# Varying a minibinder against a dioxygenase small subunit

The target is the small subunit of 2-halobenzoate 1,2-dioxygenase from Pseudomonadota.

Target sequence: MNFASWQEQQQITQFLHHEARLLDEHRWAEWQDLFTPDGLYWVPLVKGQTDHVNHASLFCEDRMQRSVRARRLEQARAYSQQPATRTAHVIGNITLESQEDAALVVYSTFHLLEWRKFEQRMFGGTVLHTLQREGDDFRIRMKRVDLINCDAPHEALQVFL

Starting binder sequence: MPTYDFPNEEARRVYLRLAERAPDIPAEHFANSLFAWFRDDMGDEPFVEEYLDALVARLRRAR

Here is the predicted structure of the unmutated complex.
Amino acid sequence: MNFASWQEQQQITQFLHHEARLLDEHRWAEWQDLFTPDGLYWVPLVKGQTDHVNHASLFCEDRMQRSVRARRLEQARAYSQQPATRTAHVIGNITLESQEDAALVVYSTFHLLEWRKFEQRMFGGTVLHTLQREGDDFRIRMKRVDLINCDAPHEALQVFL
Amino acid sequence: MPTYDFPNEEARRVYLRLAERAPDIPAEHFANSLFAWFRDDMGDEPFVEEYLDALVARLRRAR
């Protein structure tokens, strides 16, 4: 096992913290810009799931699908006259799992507190980011979120994890 | 197709619309993800139609 260098660990950590802040601040267009053009946001339905093409997922979204959901969330906020959903992500256990050339796989865990419709919920799980390094920046080729309760009956999931 | 047991009528309607759009794709494989997103009364909203179109397009690219 090889750990990331100090500087590389800081760059990765700053990127993941920045992503979480974009999501919590509802800056979804900037969040979309973190992805490569063909980047995927994948939330599997089954623990250990490896197939997102021929097996259902909670979410498996390309840029267009994410854009549709983001526009719906933005429209509901603007027209509903209800308080917008609030979130707070906590990102931890940030670990460089592998690196080959400019491609990195980064492991992390997260908690998300959600305030929606006057109720507080918590989500949590592990995240694998497949990142493409671009100079001092990164792009997301895949964000895989494995919820602890991925195979439970699900309420509406009106957030980006 | 008619034998799939849906947890609610909204899920059934979304499943049938996916099957109509792309009968070559096994729609039962996506039922739970559609249920999770659409359970808050997502019936005939234009966003549901647009999302399903985007989903079918992605699946046909076979990524």

Nothing here has been measured: all structures and all changes in binding are computed predictions.

## Trial 1: F30Y and Y51A

F30Y changes a binder residue that only grazes target Ala56. Y51A removes a tyrosine in the binder's helix 3 that hydrogen-bonds to target Glu61 and rests against Glu61, Gln65, Val68 and Arg69. Predicted binding is far weaker than for the starting design, and the binder cannot be placed reliably. Losing the well-connected tyrosine is the likelier cause, though this trial cannot separate the edits.

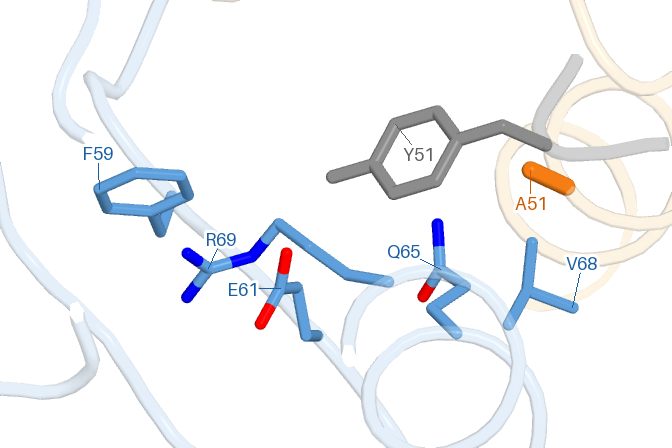
Y51A near target Phe59, Glu61, Gln65, Val68 and Arg69, with the old side chain gray, the new one orange and target residues blue. Only one of the repeated predictions is pictured each time, with dashes for its possible hydrogen bonds; the text goes by what most predictions agree on, which may be fewer bonds.

## Trial 2: R58H

Binder Arg58, in helix 3, hydrogen-bonds to the target's Gln65 and Cys60 backbone while lying against Cys60 and Asp62. With histidine here, predicted binding is greatly reduced. No dependable complex emerges; the short, rigid ring probably cannot reach the same partners.

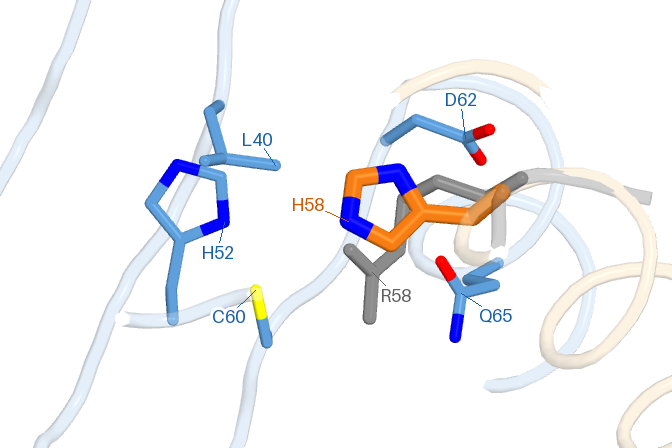
R58H with target Leu40, His52, Cys60, Asp62 and Gln65.

## Trial 3: N32V

Valine replaces Asn32, a polar residue in the binder's helix 2 that touches target Leu45. Predicted binding is much stronger, and this becomes the best design so far.

Val32 sits against target Ala56. Binder Glu28 now meets Ala56 too, and binder Leu59 reaches target Val53, while binder His29 leaves target Asn54 and binder Ala54 leaves target Gln65. A small hydrophobic side chain plausibly suits this nonpolar patch better than an amide, which is costly to take out of water.

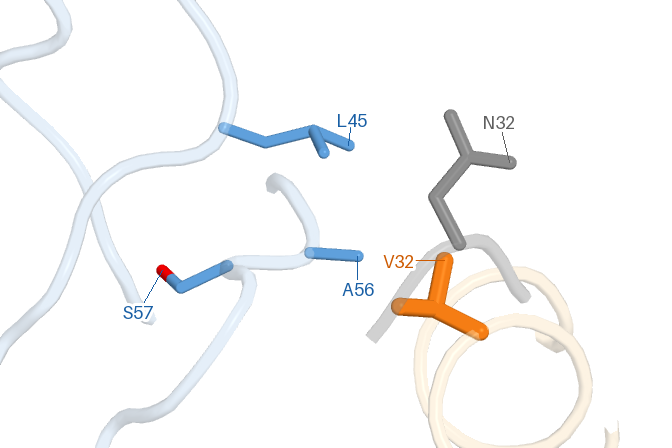
N32V beside target Leu45, Ala56 and Ser57.

## Trial 4: H29Y

In the best design so far, His29 of helix 2 hydrogen-bonds to the target's Val53 backbone and touches its Ala56. Changing it to tyrosine weakens predicted binding, so histidine stays. Tyr29 keeps both contacts and adds packing and a backbone hydrogen bond with target His55. The contacts do not explain the loss, a reminder that more of them need not make a better design.

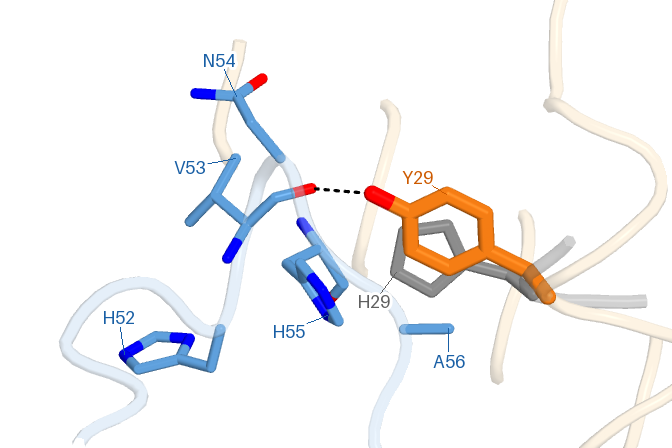
H29Y along the target segment from His52 to Ala56.

## Trial 5: E50R

This edit reverses the charge of binder Glu50, which leans on target Val68 from helix 3 and forms a salt bridge with target Arg71. Predicted binding is reduced. Arg50 still touches Val68, but the salt bridge is gone, as is the hydrogen bond from binder His29 to target Val53. Putting a positive charge next to Arg71 is a likely source of the penalty.

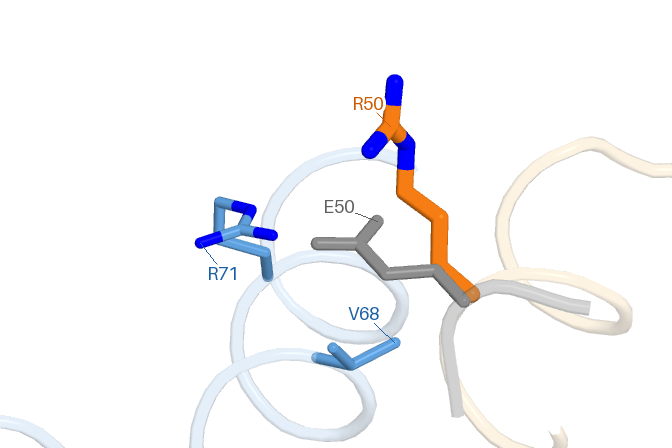
E50R next to target Val68 and Arg71.

## Trial 6: R39M and M42D

Binder Arg39, in helix 2, hydrogen-bonds to the backbone of target His154. Met42, in the following loop, nestles against target Arg72, Leu73 and Gln158. When they become methionine and aspartate, predicted binding is weaker, and neither edit is kept.

Neither new residue holds a lasting contact. Helix 2 also changes partners: binder Glu28 and Val32 lose target Ala56, for example, while binder Ala36 gains target Leu157. The lost hydrogen bond, the lost methionine packing or both could be responsible.

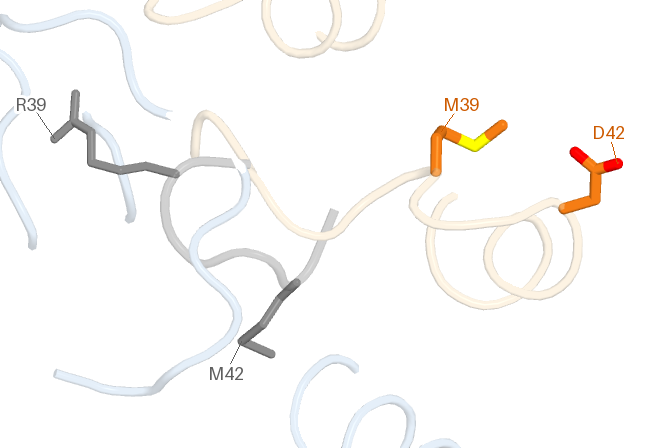
M42D and R39M with the binders superimposed and no target residue near enough to draw.

## Trial 7: Y51A

Binder Tyr51, still bonded to target Glu61 and surrounded by target Gln65, Val68 and Arg69, now becomes alanine with no accompanying edit. Predicted binding falls sharply, leaving no trustworthy bound arrangement. This edit is therefore enough by itself to cause a large loss, presumably because a methyl group supplies neither the ring's broad surface nor its hydroxyl.

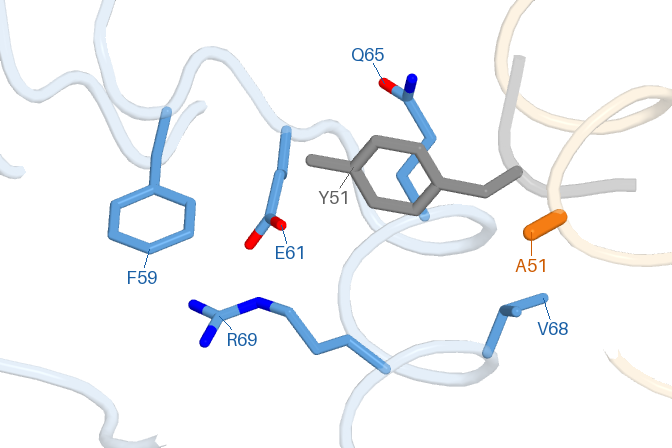
Y51A among target Phe59, Glu61, Gln65, Val68 and Arg69.

## Trial 8: D40A and E45P

Binder Asp40, at the end of helix 2, forms a salt bridge with target Arg116, touches target Ala156 and Gln158, and hydrogen-bonds to the latter. Binder Glu45, in helix 3, has no persistent target partner. With alanine and proline in their places, predicted binding is improved, and both edits join N32V in the best design so far.

Ala40 keeps the packing and uses its backbone to hydrogen-bond to Arg116, while Pro45 stays off the interface. Alanine favors helices and proline can suit a helix's first turn, so either might steady the binder; their contributions cannot be separated.

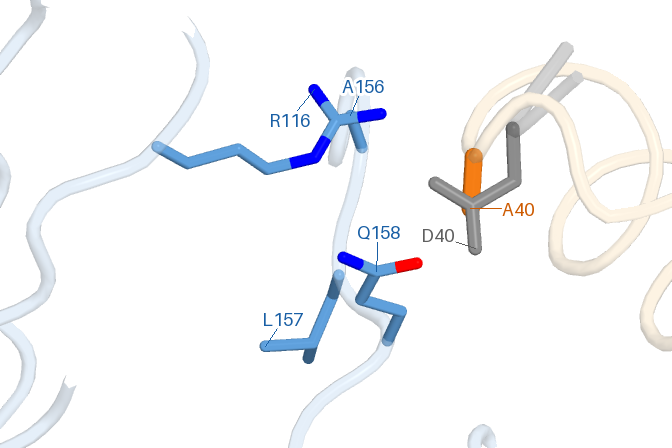
D40A with target Arg116, Ala156, Leu157 and Gln158.

## Trial 9: W37E

Glutamate replaces binder Trp37, whose large ring extends from helix 2 to lie against target Arg69 and Arg72. The result is far weaker predicted binding. Glu37 finds no stable partner, the binder shifts, and binder Asp41 loses its salt bridge to target Lys117. Although an acid might seem a natural match for arginines, these appear to favor a broad aromatic face.

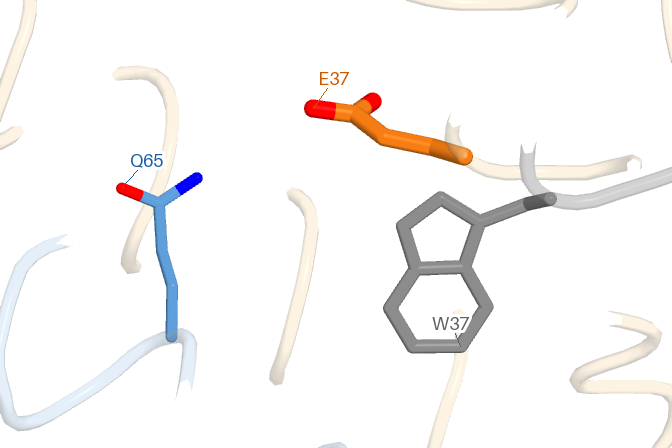
W37E with the binders superimposed and target Gln65 drawn.

## Trial 10: R58Y

Binder Arg58 now hydrogen-bonds to target His52 as well as to Gln65 and the Cys60 backbone. Substituting tyrosine greatly reduces predicted binding, and the binder's position becomes uncertain. As with histidine, a stiff ring may be unable to bring its polar group to these partners.

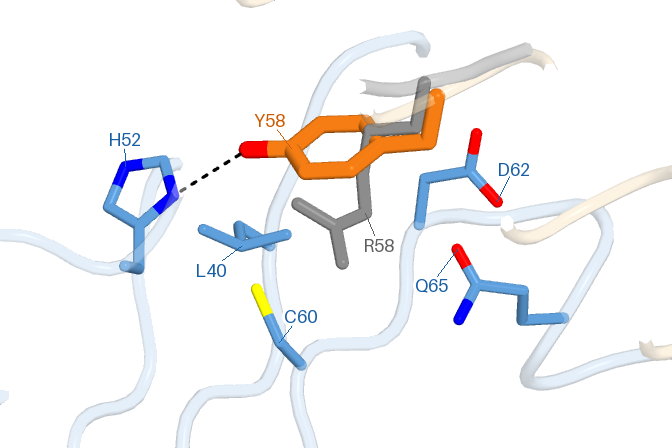
R58Y near target Leu40, His52, Cys60, Asp62 and Gln65.

## Trial 11: R58Q

The same arginine, with its bonds to target His52, Cys60 and Gln65, becomes glutamine. Predicted binding is essentially unchanged, and the best design so far retains Arg58.

Gln58 loses the His52 bond but preserves those to the Cys60 backbone and Gln65, and still touches target Asp62. This suggests that a flexible hydrogen-bond donor matters more here than a positive charge.

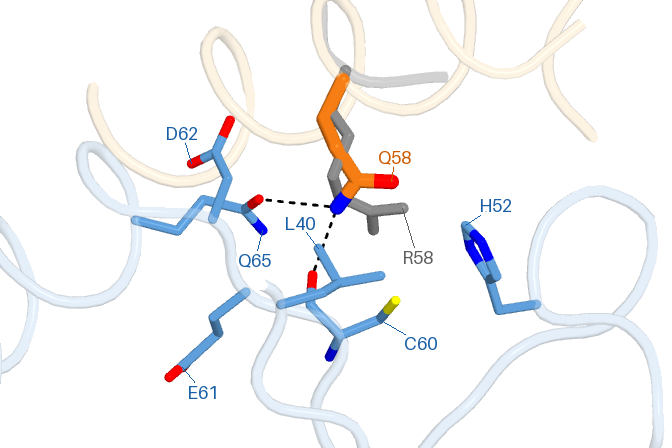
R58Q with target Leu40, His52, Cys60, Glu61, Asp62 and Gln65.

## Trial 12: R58L

Leucine takes the place of binder Arg58, which lies along target Cys60 and Asp62 in addition to making its hydrogen bonds. Predicted binding is much weaker, with no reliable placement on the target. Leucine is close to glutamine in size but has no polar tip, supporting the inference that this position depends on hydrogen bonding.

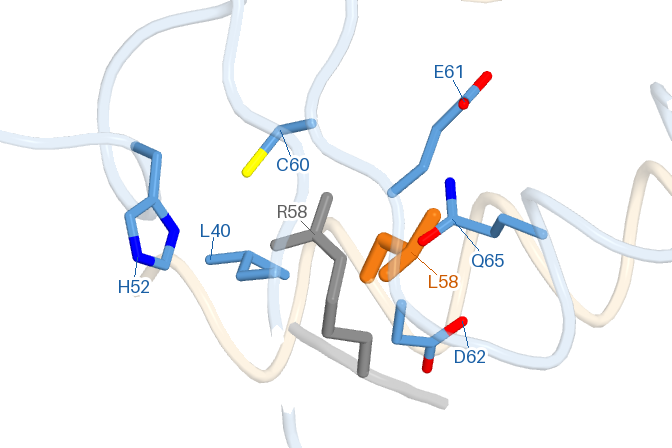
R58L overlaid on the earlier complex, near target His52, Cys60, Asp62 and Gln65.

## Trial 13: L59Q

Binder Leu59, late in helix 3, touches target Val53. A glutamine here leaves predicted binding about the same, and the edit is not carried forward.

Gln59 keeps that contact and hydrogen-bonds to the target backbone at His52 and Val53. Binder Arg63 also gains bonds to target Val53 and Asn54. These new bonds may do little more than replace bonds to water.

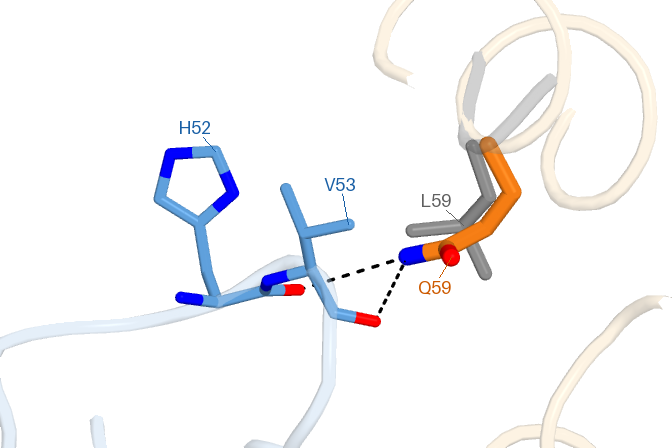
L59Q beside target His52 and Val53.

## Trial 14: L55F

Phenylalanine replaces binder Leu55, a helix 3 residue that only brushes target Gln65. Predicted binding drops steeply. Phe55 makes the same marginal contact, but binder Tyr51 loses target Arg69 and binder Glu28 loses target Ala56, while binder Ala62 gains target Val53. The effect may be indirect, with the larger ring disturbing how the binder's helices fit together.

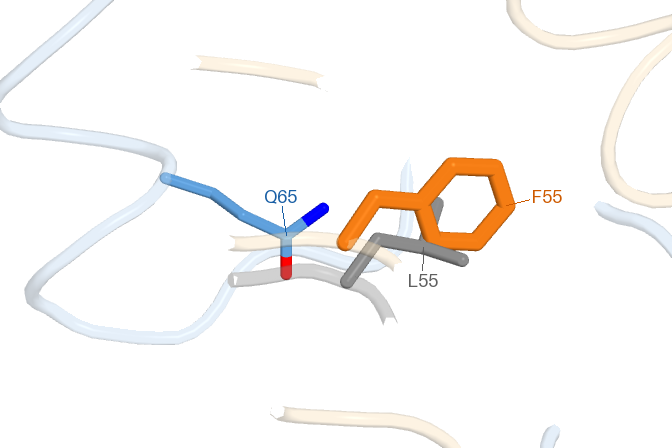
L55F next to target Gln65.

## Trial 15: Y51R

Arginine is tried in place of binder Tyr51, which bonds to target Glu61 and fits against target Gln65, Val68 and Arg69. Predicted binding is far weaker, and no well-defined complex results. Arginine could in principle pair with Glu61, but it would also bring positive charge near Arg69. Taken with Y51A, this points to a need for tyrosine's ring, its hydroxyl or both.

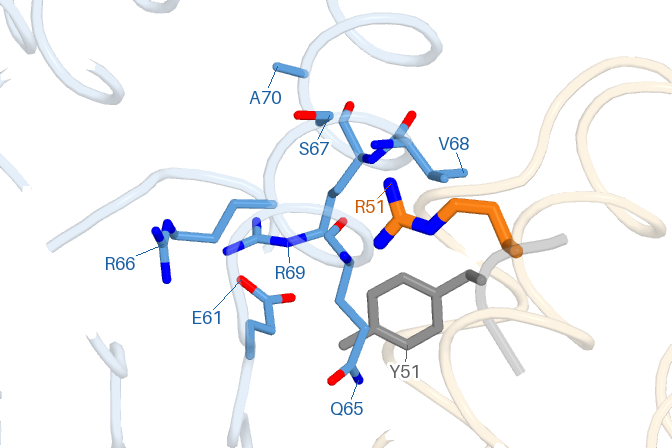
Y51R overlaid on the earlier complex, with target Glu61 and Gln65 through Ala70.

## Trial 16: E28N and E50L

Binder Glu28, touching target Ala56 from helix 2, becomes asparagine. Binder Glu50, the partner of target Val68 and Arg71, becomes leucine. Together the edits reduce predicted binding. Both new residues preserve the packing, but leucine cannot form the salt bridge to Arg71. That explanation agrees with E50R, although E28N may contribute.

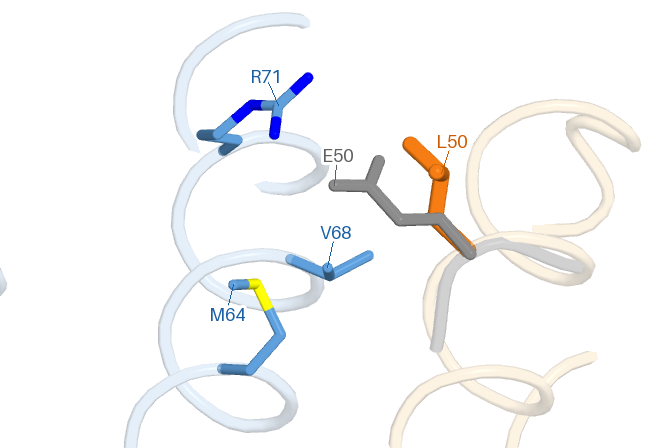
E50L with target Met64, Val68 and Arg71.

## Trial 17: R39Y and F47T

Tyrosine replaces binder Arg39, which now only skims target His154, Glu155 and Ala156. Threonine replaces binder Phe47, a helix 3 ring set against target Val68, Arg71, Arg72 and Gln75. Predicted binding is greatly reduced, and the complex is too uncertain for its contacts to be read. Removing the phenylalanine's broad surface seems the likelier cause, but neither edit is tested alone.

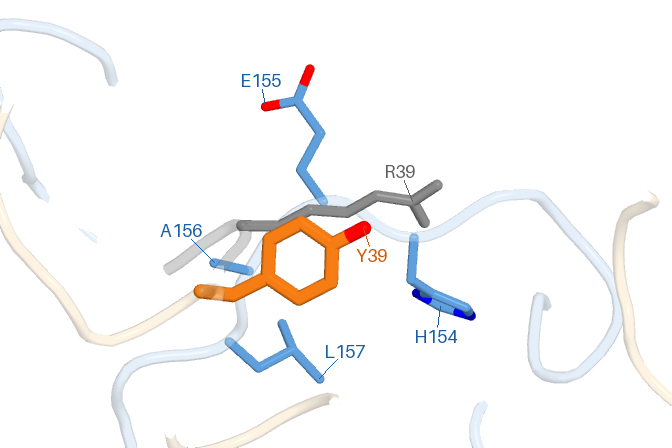
R39Y near target His154, Glu155, Ala156 and Leu157.

## Trial 18: E50D and R63G

E50D shortens the binder side chain that touches target Val68 and pairs with target Arg71. R63G changes the binder's last residue, which has no regular target contact. Predicted binding is much weaker, and no convincing bound position is found. Aspartate keeps the charge but has less reach and is less favorable in a helix, which could explain the loss; a role for the glycine cannot be excluded.

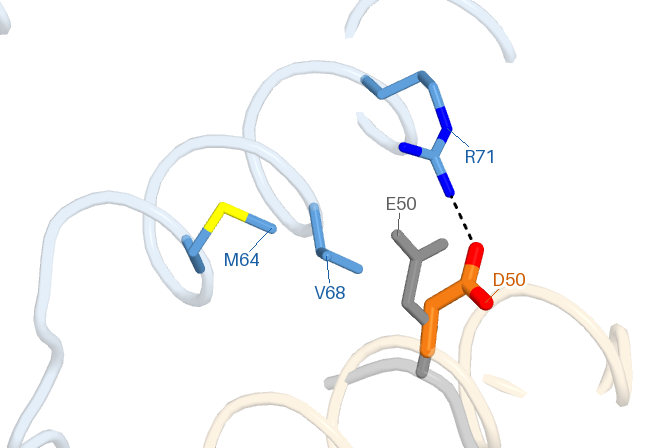
E50D beside target Met64, Val68 and Arg71.

## The final design and what the target favors

The best design overall carries N32V, D40A and E45P. Its predicted binding is far stronger than the starting design's, and its interface is modelled with confidence.

Final binder sequence: MPTYDFPNEEARRVYLRLAERAPDIPAEHFAVSLFAWFRADMGDPPFVEEYLDALVARLRRAR

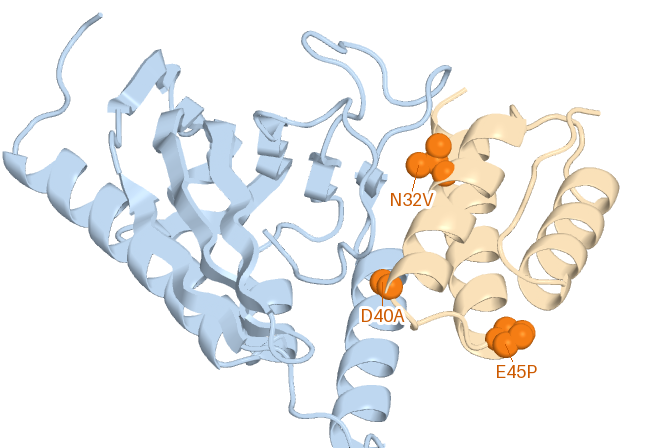
The whole final complex, with the target pale blue, the binder pale orange and side chains that differ from the start as orange spheres.

The predictions favor large aromatic side chains against the target helix bearing Val68, Arg69 and Arg72. Binder Trp37 and Tyr51 have the clearest support, with the tyrosine also bonding to target Glu61. Binder Phe47 and Met42 probably extend this packing, though each is changed only alongside another edit.

Among the binder's polar positions, 58 favors a flexible hydrogen-bond donor, arginine or glutamine, that reaches the target's Cys60 backbone and Gln65. Position 50 favors glutamate opposite target Arg71. Near target Leu45 and Ala56, binder position 32 does much better with nonpolar valine than with asparagine, and binder Ala40 and Pro45 are favored as a pair.

The predictions argue against removing the interface aromatics, putting a ring or leucine at binder position 58, reversing the charge at 50, or introducing the bulkier Tyr29 or Phe55. They favor preserving the aromatic packing and the polar links around it over simply adding hydrogen bonds to the target loop around Val53.